The target is an ImmA/IrrE family metallo-endopeptidase from Ruminococcus.

Target sequence: MDSAELRNFAEGRDIIVIDGKLRNEQKSISISDRGQCAIVVDSKKIATRAEETVIMAHELGHCETGAFYNERTLELRSRMEFRADKWAIKKLVTEDELIEAFENGILEIWELAEFFGVTEDFMVKVCELYGYYNRVI

Starting minibinder sequence: SLKAKIEAEKNVKEFDAKVNAIIAKTRKDKSRSEEQQKDKVDFLKRLQDILTALYRNPAVHHEHYRLPPQN

All structures and effects on binding described here are computed predictions, not measurements.

In the first trial, the binder bearing methionine in place of Ile22 is predicted to perform like the starting design. From the binder's first helix, isoleucine rests against target Ile18, and the longer methionine reaches target Ile16 as well. Small gains and a loss occur elsewhere, with no evident net benefit, and Ile22 stays.

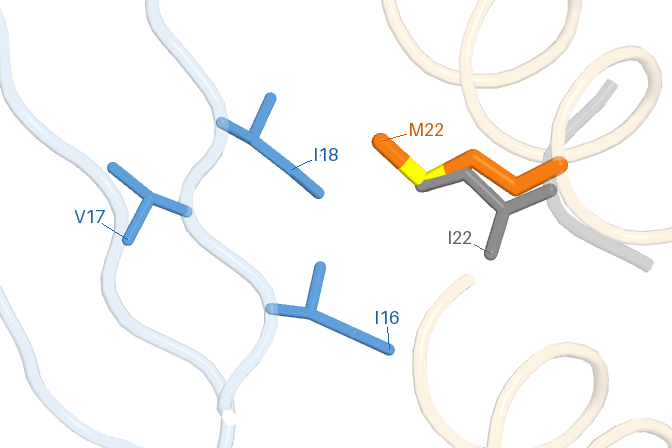
Methionine in place of Ile22 near target Ile16 and Ile18, with the old side chain gray, the new one orange and target residues blue. These views use one predicted model apiece and draw its polar contacts as dashes; the text counts only contacts that most of the models share.

Evaluating arginine in place of His64 together with leucine in place of Tyr65 suggests unchanged binding. In the binder's strand, His64 hydrogen-bonds to target Glu59, His62 and Glu81. Arginine keeps these partners, forming salt bridges with both glutamates, and adds a bond to target His58. Leucine, however, loses the backbone hydrogen bonds that Tyr65 makes to target Ser30 and Ser32. A gain may be offsetting a loss, and neither mutation is kept.

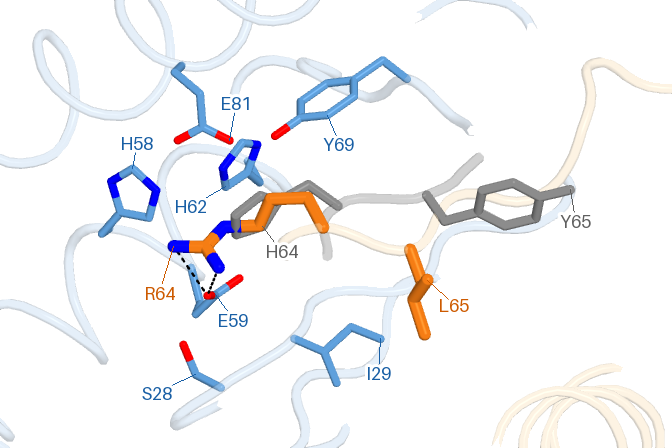
Arginine in place of His64 and leucine in place of Tyr65, with target His58, Glu59, His62 and Glu81.

With leucine in place of Ile50 and tyrosine in place of Leu54, the binder is expected to gain affinity over the starting design. Both positions lie in its second helix, and either residue at 50 contacts target Ile31. Leu54 offers only a backbone hydrogen bond to target Arg23, whereas tyrosine also lies against target Leu22 and Arg23 and adds hydrogen bonds to Gln26 and the Arg23 backbone. A broad ring with a polar tip plausibly suits this loop, though the two effects are not separated. Both mutations are carried forward.

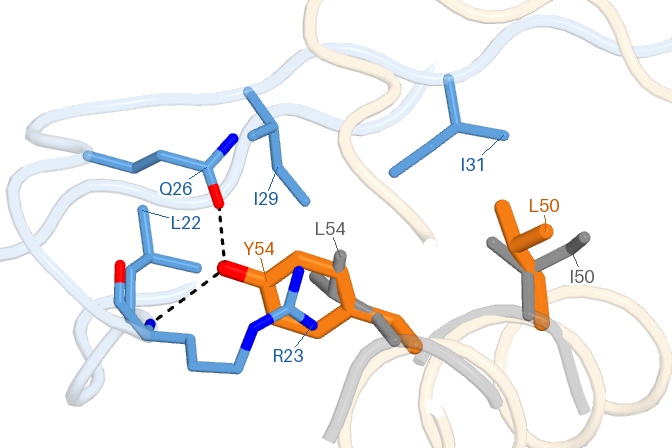
Leucine in place of Ile50 and tyrosine in place of Leu54, with target Leu22, Arg23, Gln26 and Ile31.

The binder bearing alanine in place of Leu47 is predicted to match the best design so far. Shortening this second-helix side chain removes most of its contact with target Ile31 and Ala38. Meanwhile binder Phe43 reaches target Ile31 and binder Leu51 reaches target Ile29, so the neighbors may compensate. Leu47 is retained.

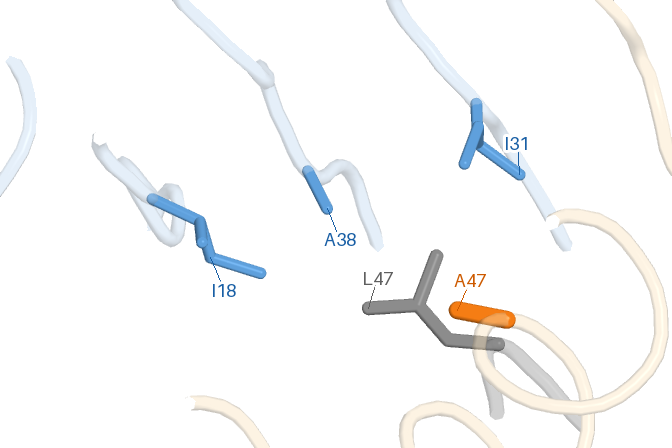
Alanine in place of Leu47, beside target Ile18, Ile31 and Ala38.

Modelling asparagine in place of His61 suggests no change in binding. Either side chain in this binder loop only grazes target Arg23 and Gln26, leaving little to lose or gain. The mutation is set aside.

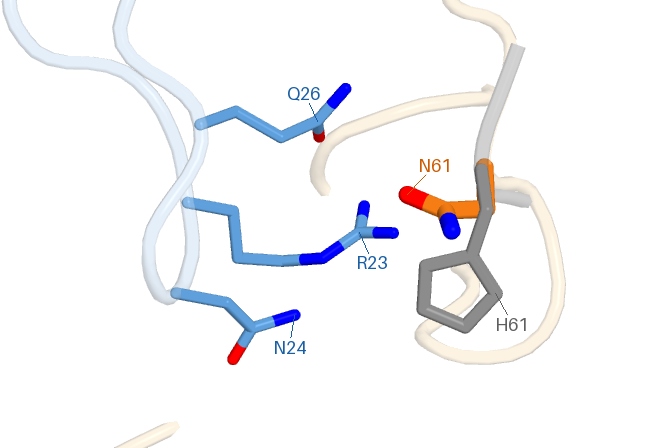
Asparagine in place of His61, near target Arg23, Asn24 and Gln26.

With lysine in place of Glu63, the expected affinity is on a par with the best design so far. This binder loop residue pairs with target Ser30 backbone to backbone, a bond that survives the reversal of charge and may explain the tolerance. Glu63 remains.

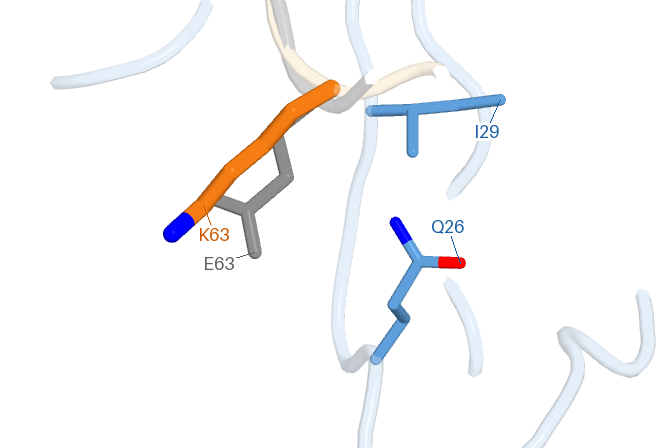
Lysine in place of Glu63, near target Gln26 and Ile29.

In the next trial, the binder bearing isoleucine in place of Tyr65 is predicted to perform like the best design so far. Isoleucine, whose branched shape suits a strand, preserves the backbone bonds to target Ser30 and Ser32 and the contact with Asn70, and also meets target Ile31. The aromatic ring appears dispensable, but replacing it brings no advantage, so Tyr65 stays.

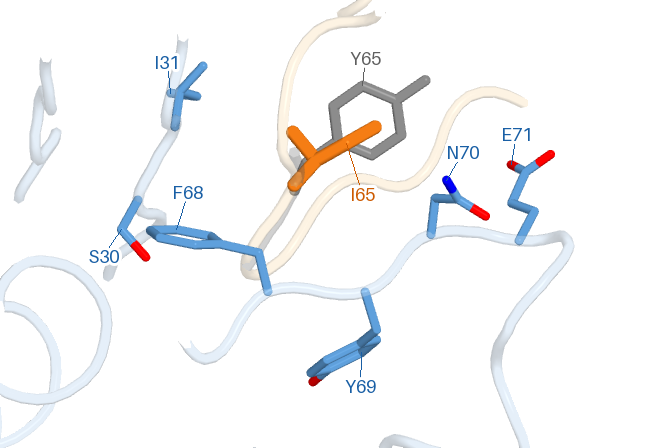
Isoleucine in place of Tyr65, with target Ser30, Ile31 and Asn70.

Evaluating isoleucine in place of Arg66 points to unchanged binding. In the binder's strand, arginine leans on target Phe68 and hydrogen-bonds to the backbone of target Gly66. Isoleucine keeps the first contact and trades the second for packing against target Tyr69. The exchange seems even and is not adopted.

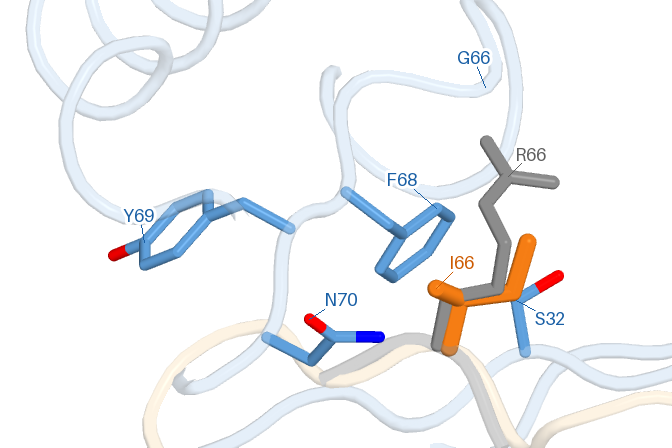
Isoleucine in place of Arg66, with target Gly66, Phe68 and Tyr69.

With methionine in place of Leu51, the binder is predicted to gain affinity over the best design so far. Leucine, on the second helix, scarcely reaches target Ile29, while the longer, more flexible methionine settles against it. Fuller burial of this nonpolar strand residue is a likely reason, although binder Glu63 also picks up contact with target Tyr69. Met51 is carried forward.

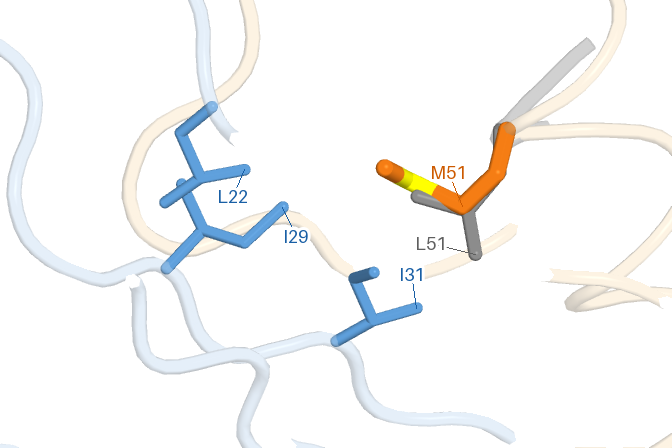
Methionine in place of Leu51, with target Leu22, Ile29 and Ile31.

The binder bearing leucine in place of Arg66 is computed to do about as well as the best design so far. Leucine gives up the bond to target Gly66, but touches target Ser32 as well as Phe68 and bonds through its backbone to target Tyr69 and Asn70. Among other shifts, binder His64 loses a hydrogen bond to target Tyr69, and binder Glu63 approaches the like-charged target Glu81. These changes may cancel, and Arg66 stays.

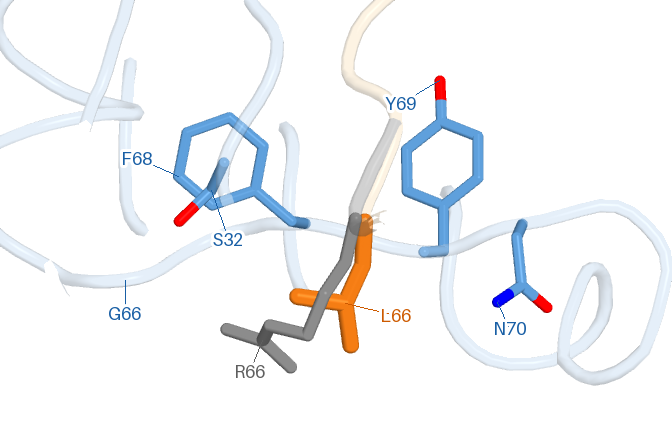
Leucine in place of Arg66, with target Ser32, Phe68, Tyr69 and Asn70.

Modelling leucine in place of Ile22 suggests that binding stays the same. Both isomers contact target Ile18, and a backbone bond from binder Asn57 to target Arg23 disappears without apparent cost. Together with the methionine trial, this implies that the position accepts several nonpolar shapes. Ile22 is retained.

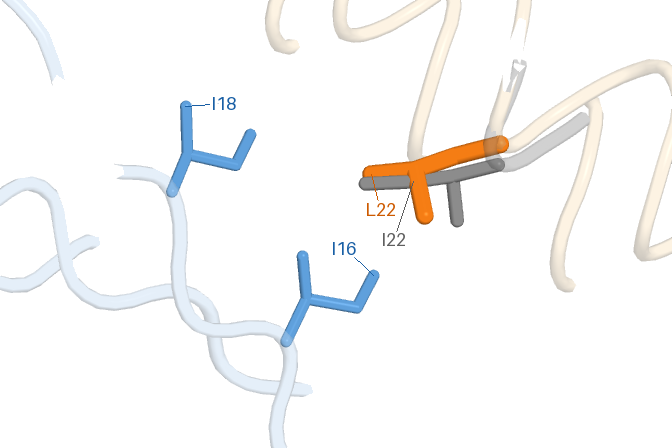
Leucine in place of Ile22, beside target Ile16 and Ile18.

With valine in place of Phe15 and isoleucine in place of His64, the binder is expected to lose affinity relative to the best design so far. Phe15, on the first helix, covers target Ile18 and Val40, while His64 bonds to target Glu59, His62, Tyr69 and Glu81. Neither replacement holds a lasting contact, and the binder shifts, with its Lys40 and Phe43 no longer packing against target Ile16. Either mutation or both could be responsible, and both are dropped.

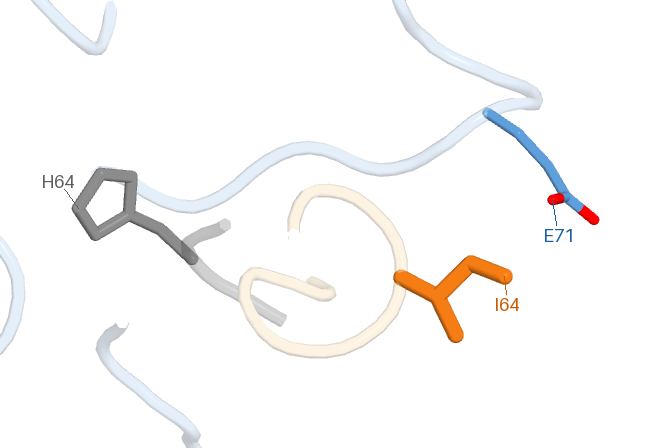
Isoleucine in place of His64 near target Glu71, with the previous binder superimposed on the new pose.

The binder bearing leucine in place of its own His62 is predicted to outperform the best design so far. This loop position keeps its backbone hydrogen bond to target Gln26, and leucine adds packing against target Ile29. Binder Met51 touches the same residue, so the benefit probably comes from enclosing it further in nonpolar side chains. Leu62 is carried forward.

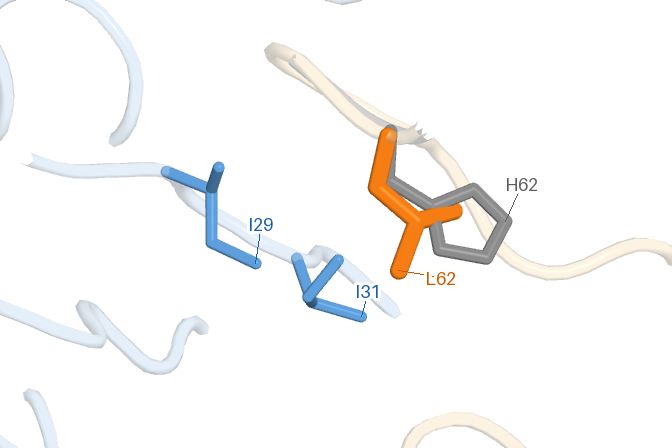
Leucine in place of binder His62, with target Ile29 and Ile31.

Evaluating phenylalanine in place of His64 suggests poorer binding. The new ring rests against target Ile29 and Tyr69 but cannot reproduce histidine's hydrogen bonds to target Glu59, His62, Tyr69 and Glu81. Binder Phe43 and Leu47 also lose some packing. Since arginine is tolerated in the earlier paired trial, this acidic site seems to call for hydrogen-bond donors more than for a ring. His64 stays.

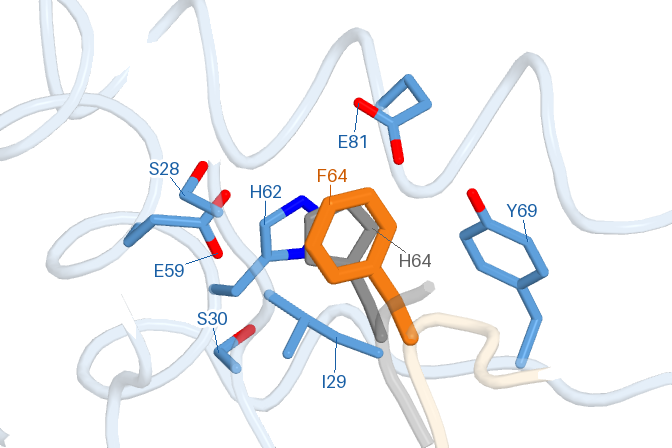
Phenylalanine in place of His64, among target Ile29, Glu59, His62, Tyr69 and Glu81.

With glutamine in place of Lys40, predicted affinity is level with the best design so far. From the second helix, lysine forms a salt bridge with target Asp14 and lies along target Ile16, whereas glutamine only brushes target Ile16 and Gln36. The bridge appears expendable, perhaps because binder Arg32 also pairs with that aspartate. The mutation is not kept.

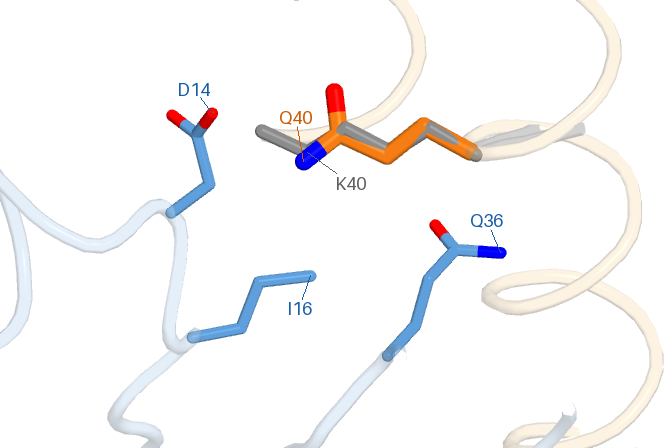
Glutamine in place of Lys40, with target Asp14, Ile16 and Gln36.

The binder bearing valine in place of Leu47 is expected to perform like the best design so far. The shorter valine still meets target Ile31 but no longer reaches Ala38, and the binder's first helix loses some contact with target Ile18. As with alanine, reduced bulk seems to matter little here. Leu47 remains.

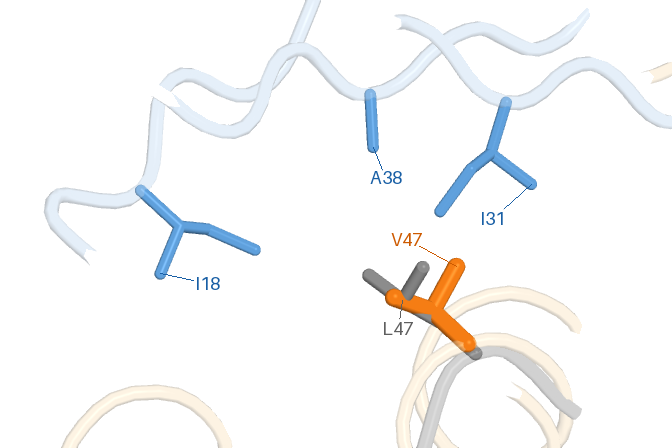
Valine in place of Leu47, beside target Ile18, Ile31 and Ala38.

Modelling glutamate in place of both Ala24 and Arg66 suggests unchanged binding. Position 24, on the binder's first helix, has no persistent contact with the target in either form. Glu66 loses the bond to target Gly66 but rests against target Ser32 and Phe68. Every side chain tried at 66 reaches that phenylalanine, which may explain the indifference to charge. Neither mutation is adopted.

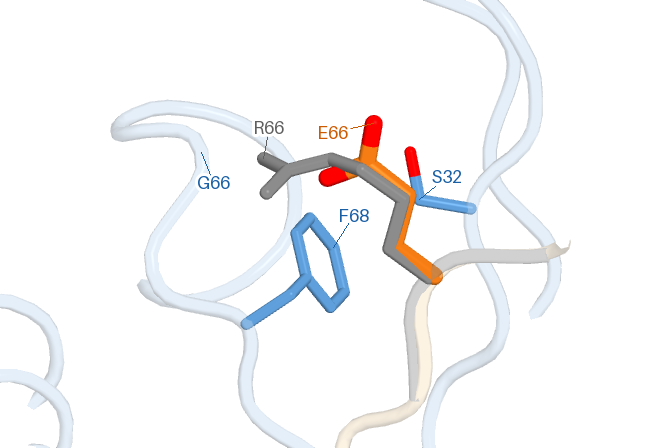
Glutamate in place of Arg66, with target Ser32, Gly66 and Phe68.

With lysine in place of Arg32, the binder is predicted to equal the best design so far in affinity. Either positive side chain reaches from this binder loop to form a salt bridge with target Asp14, so the chemistry is conserved. Arg32 is retained.

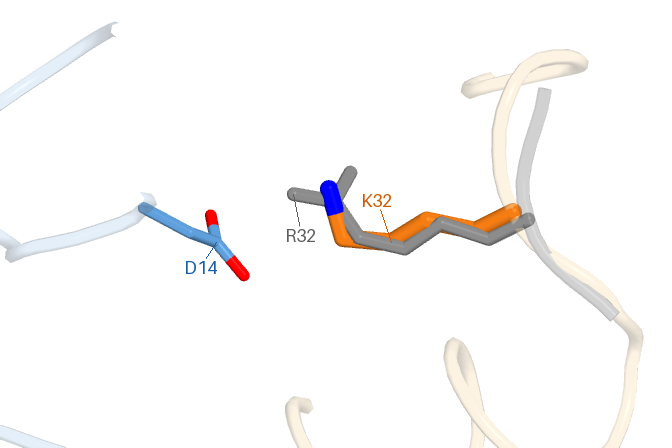
Lysine in place of Arg32, beside target Asp14.

The binder bearing aspartate in place of Pro58 and serine in place of Leu67 is predicted to underperform the best design so far. Both positions lie in binder loops. Aspartate adds a salt bridge with target Arg23, and serine adds a hydrogen bond to target Asp33 but gives up leucine's contact with target Ile31. Binder Phe43 and Leu50 also lose their packing on that isoleucine, as does binder Leu62 on target Ile29. The polar gains apparently fail to repay the lost nonpolar contact, though neither mutation can be singled out. Both are dropped.

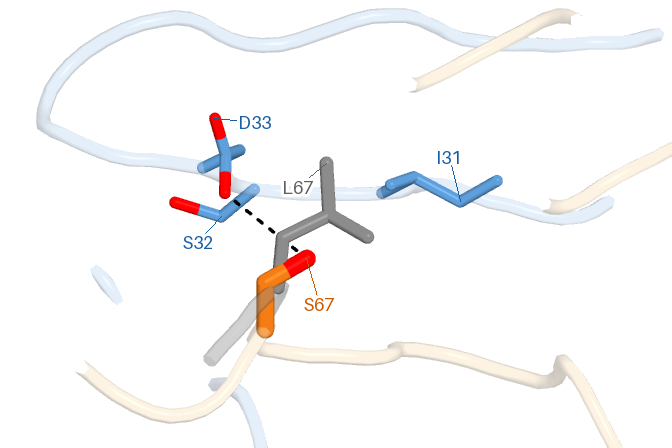
Serine in place of Leu67, with target Ile31, Ser32 and Asp33.

The best design overall carries leucine in place of Ile50, methionine in place of Leu51, tyrosine in place of Leu54 and leucine in place of His62. It is predicted to bind far better than the starting design, and its interface is modelled with confidence.

Final sequence: SLKAKIEAEKNVKEFDAKVNAIIAKTRKDKSRSEEQQKDKVDFLKRLQDLMTAYYRNPAVHLEHYRLPPQN

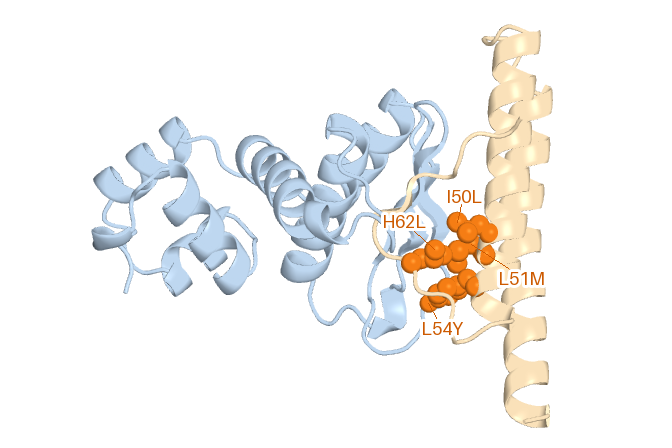
The final complex, with the target pale blue, the binder pale orange and side chains that differ from the start as orange spheres.

The predictions favor a binder that covers target Ile29 and Ile31 with nonpolar side chains. Binder Met51 and Leu62 each improve predicted binding as they reach the former, while Phe43, Leu47, Leu50 and Leu67 surround the latter. Tyrosine at binder position 54, favored together with Leu50, engages the target loop at Leu22 and Arg23. Binder Phe15 and Ile22 extend the nonpolar surface over target Ile18.

In the binder's strand, the predictions favor a hydrogen-bond donor such as histidine at position 64, facing target Glu59, His62 and Glu81, with the neighboring backbone paired to target Ser30 and Ser32. Binder positions 22, 32, 40, 47, 61, 63, 65 and 66 tolerate the replacements tried, without predicted gain. The clearest thing to avoid is a nonpolar residue at 64. Shrinking binder Phe15 or Leu67 is also suspect, although that evidence comes only from paired mutations.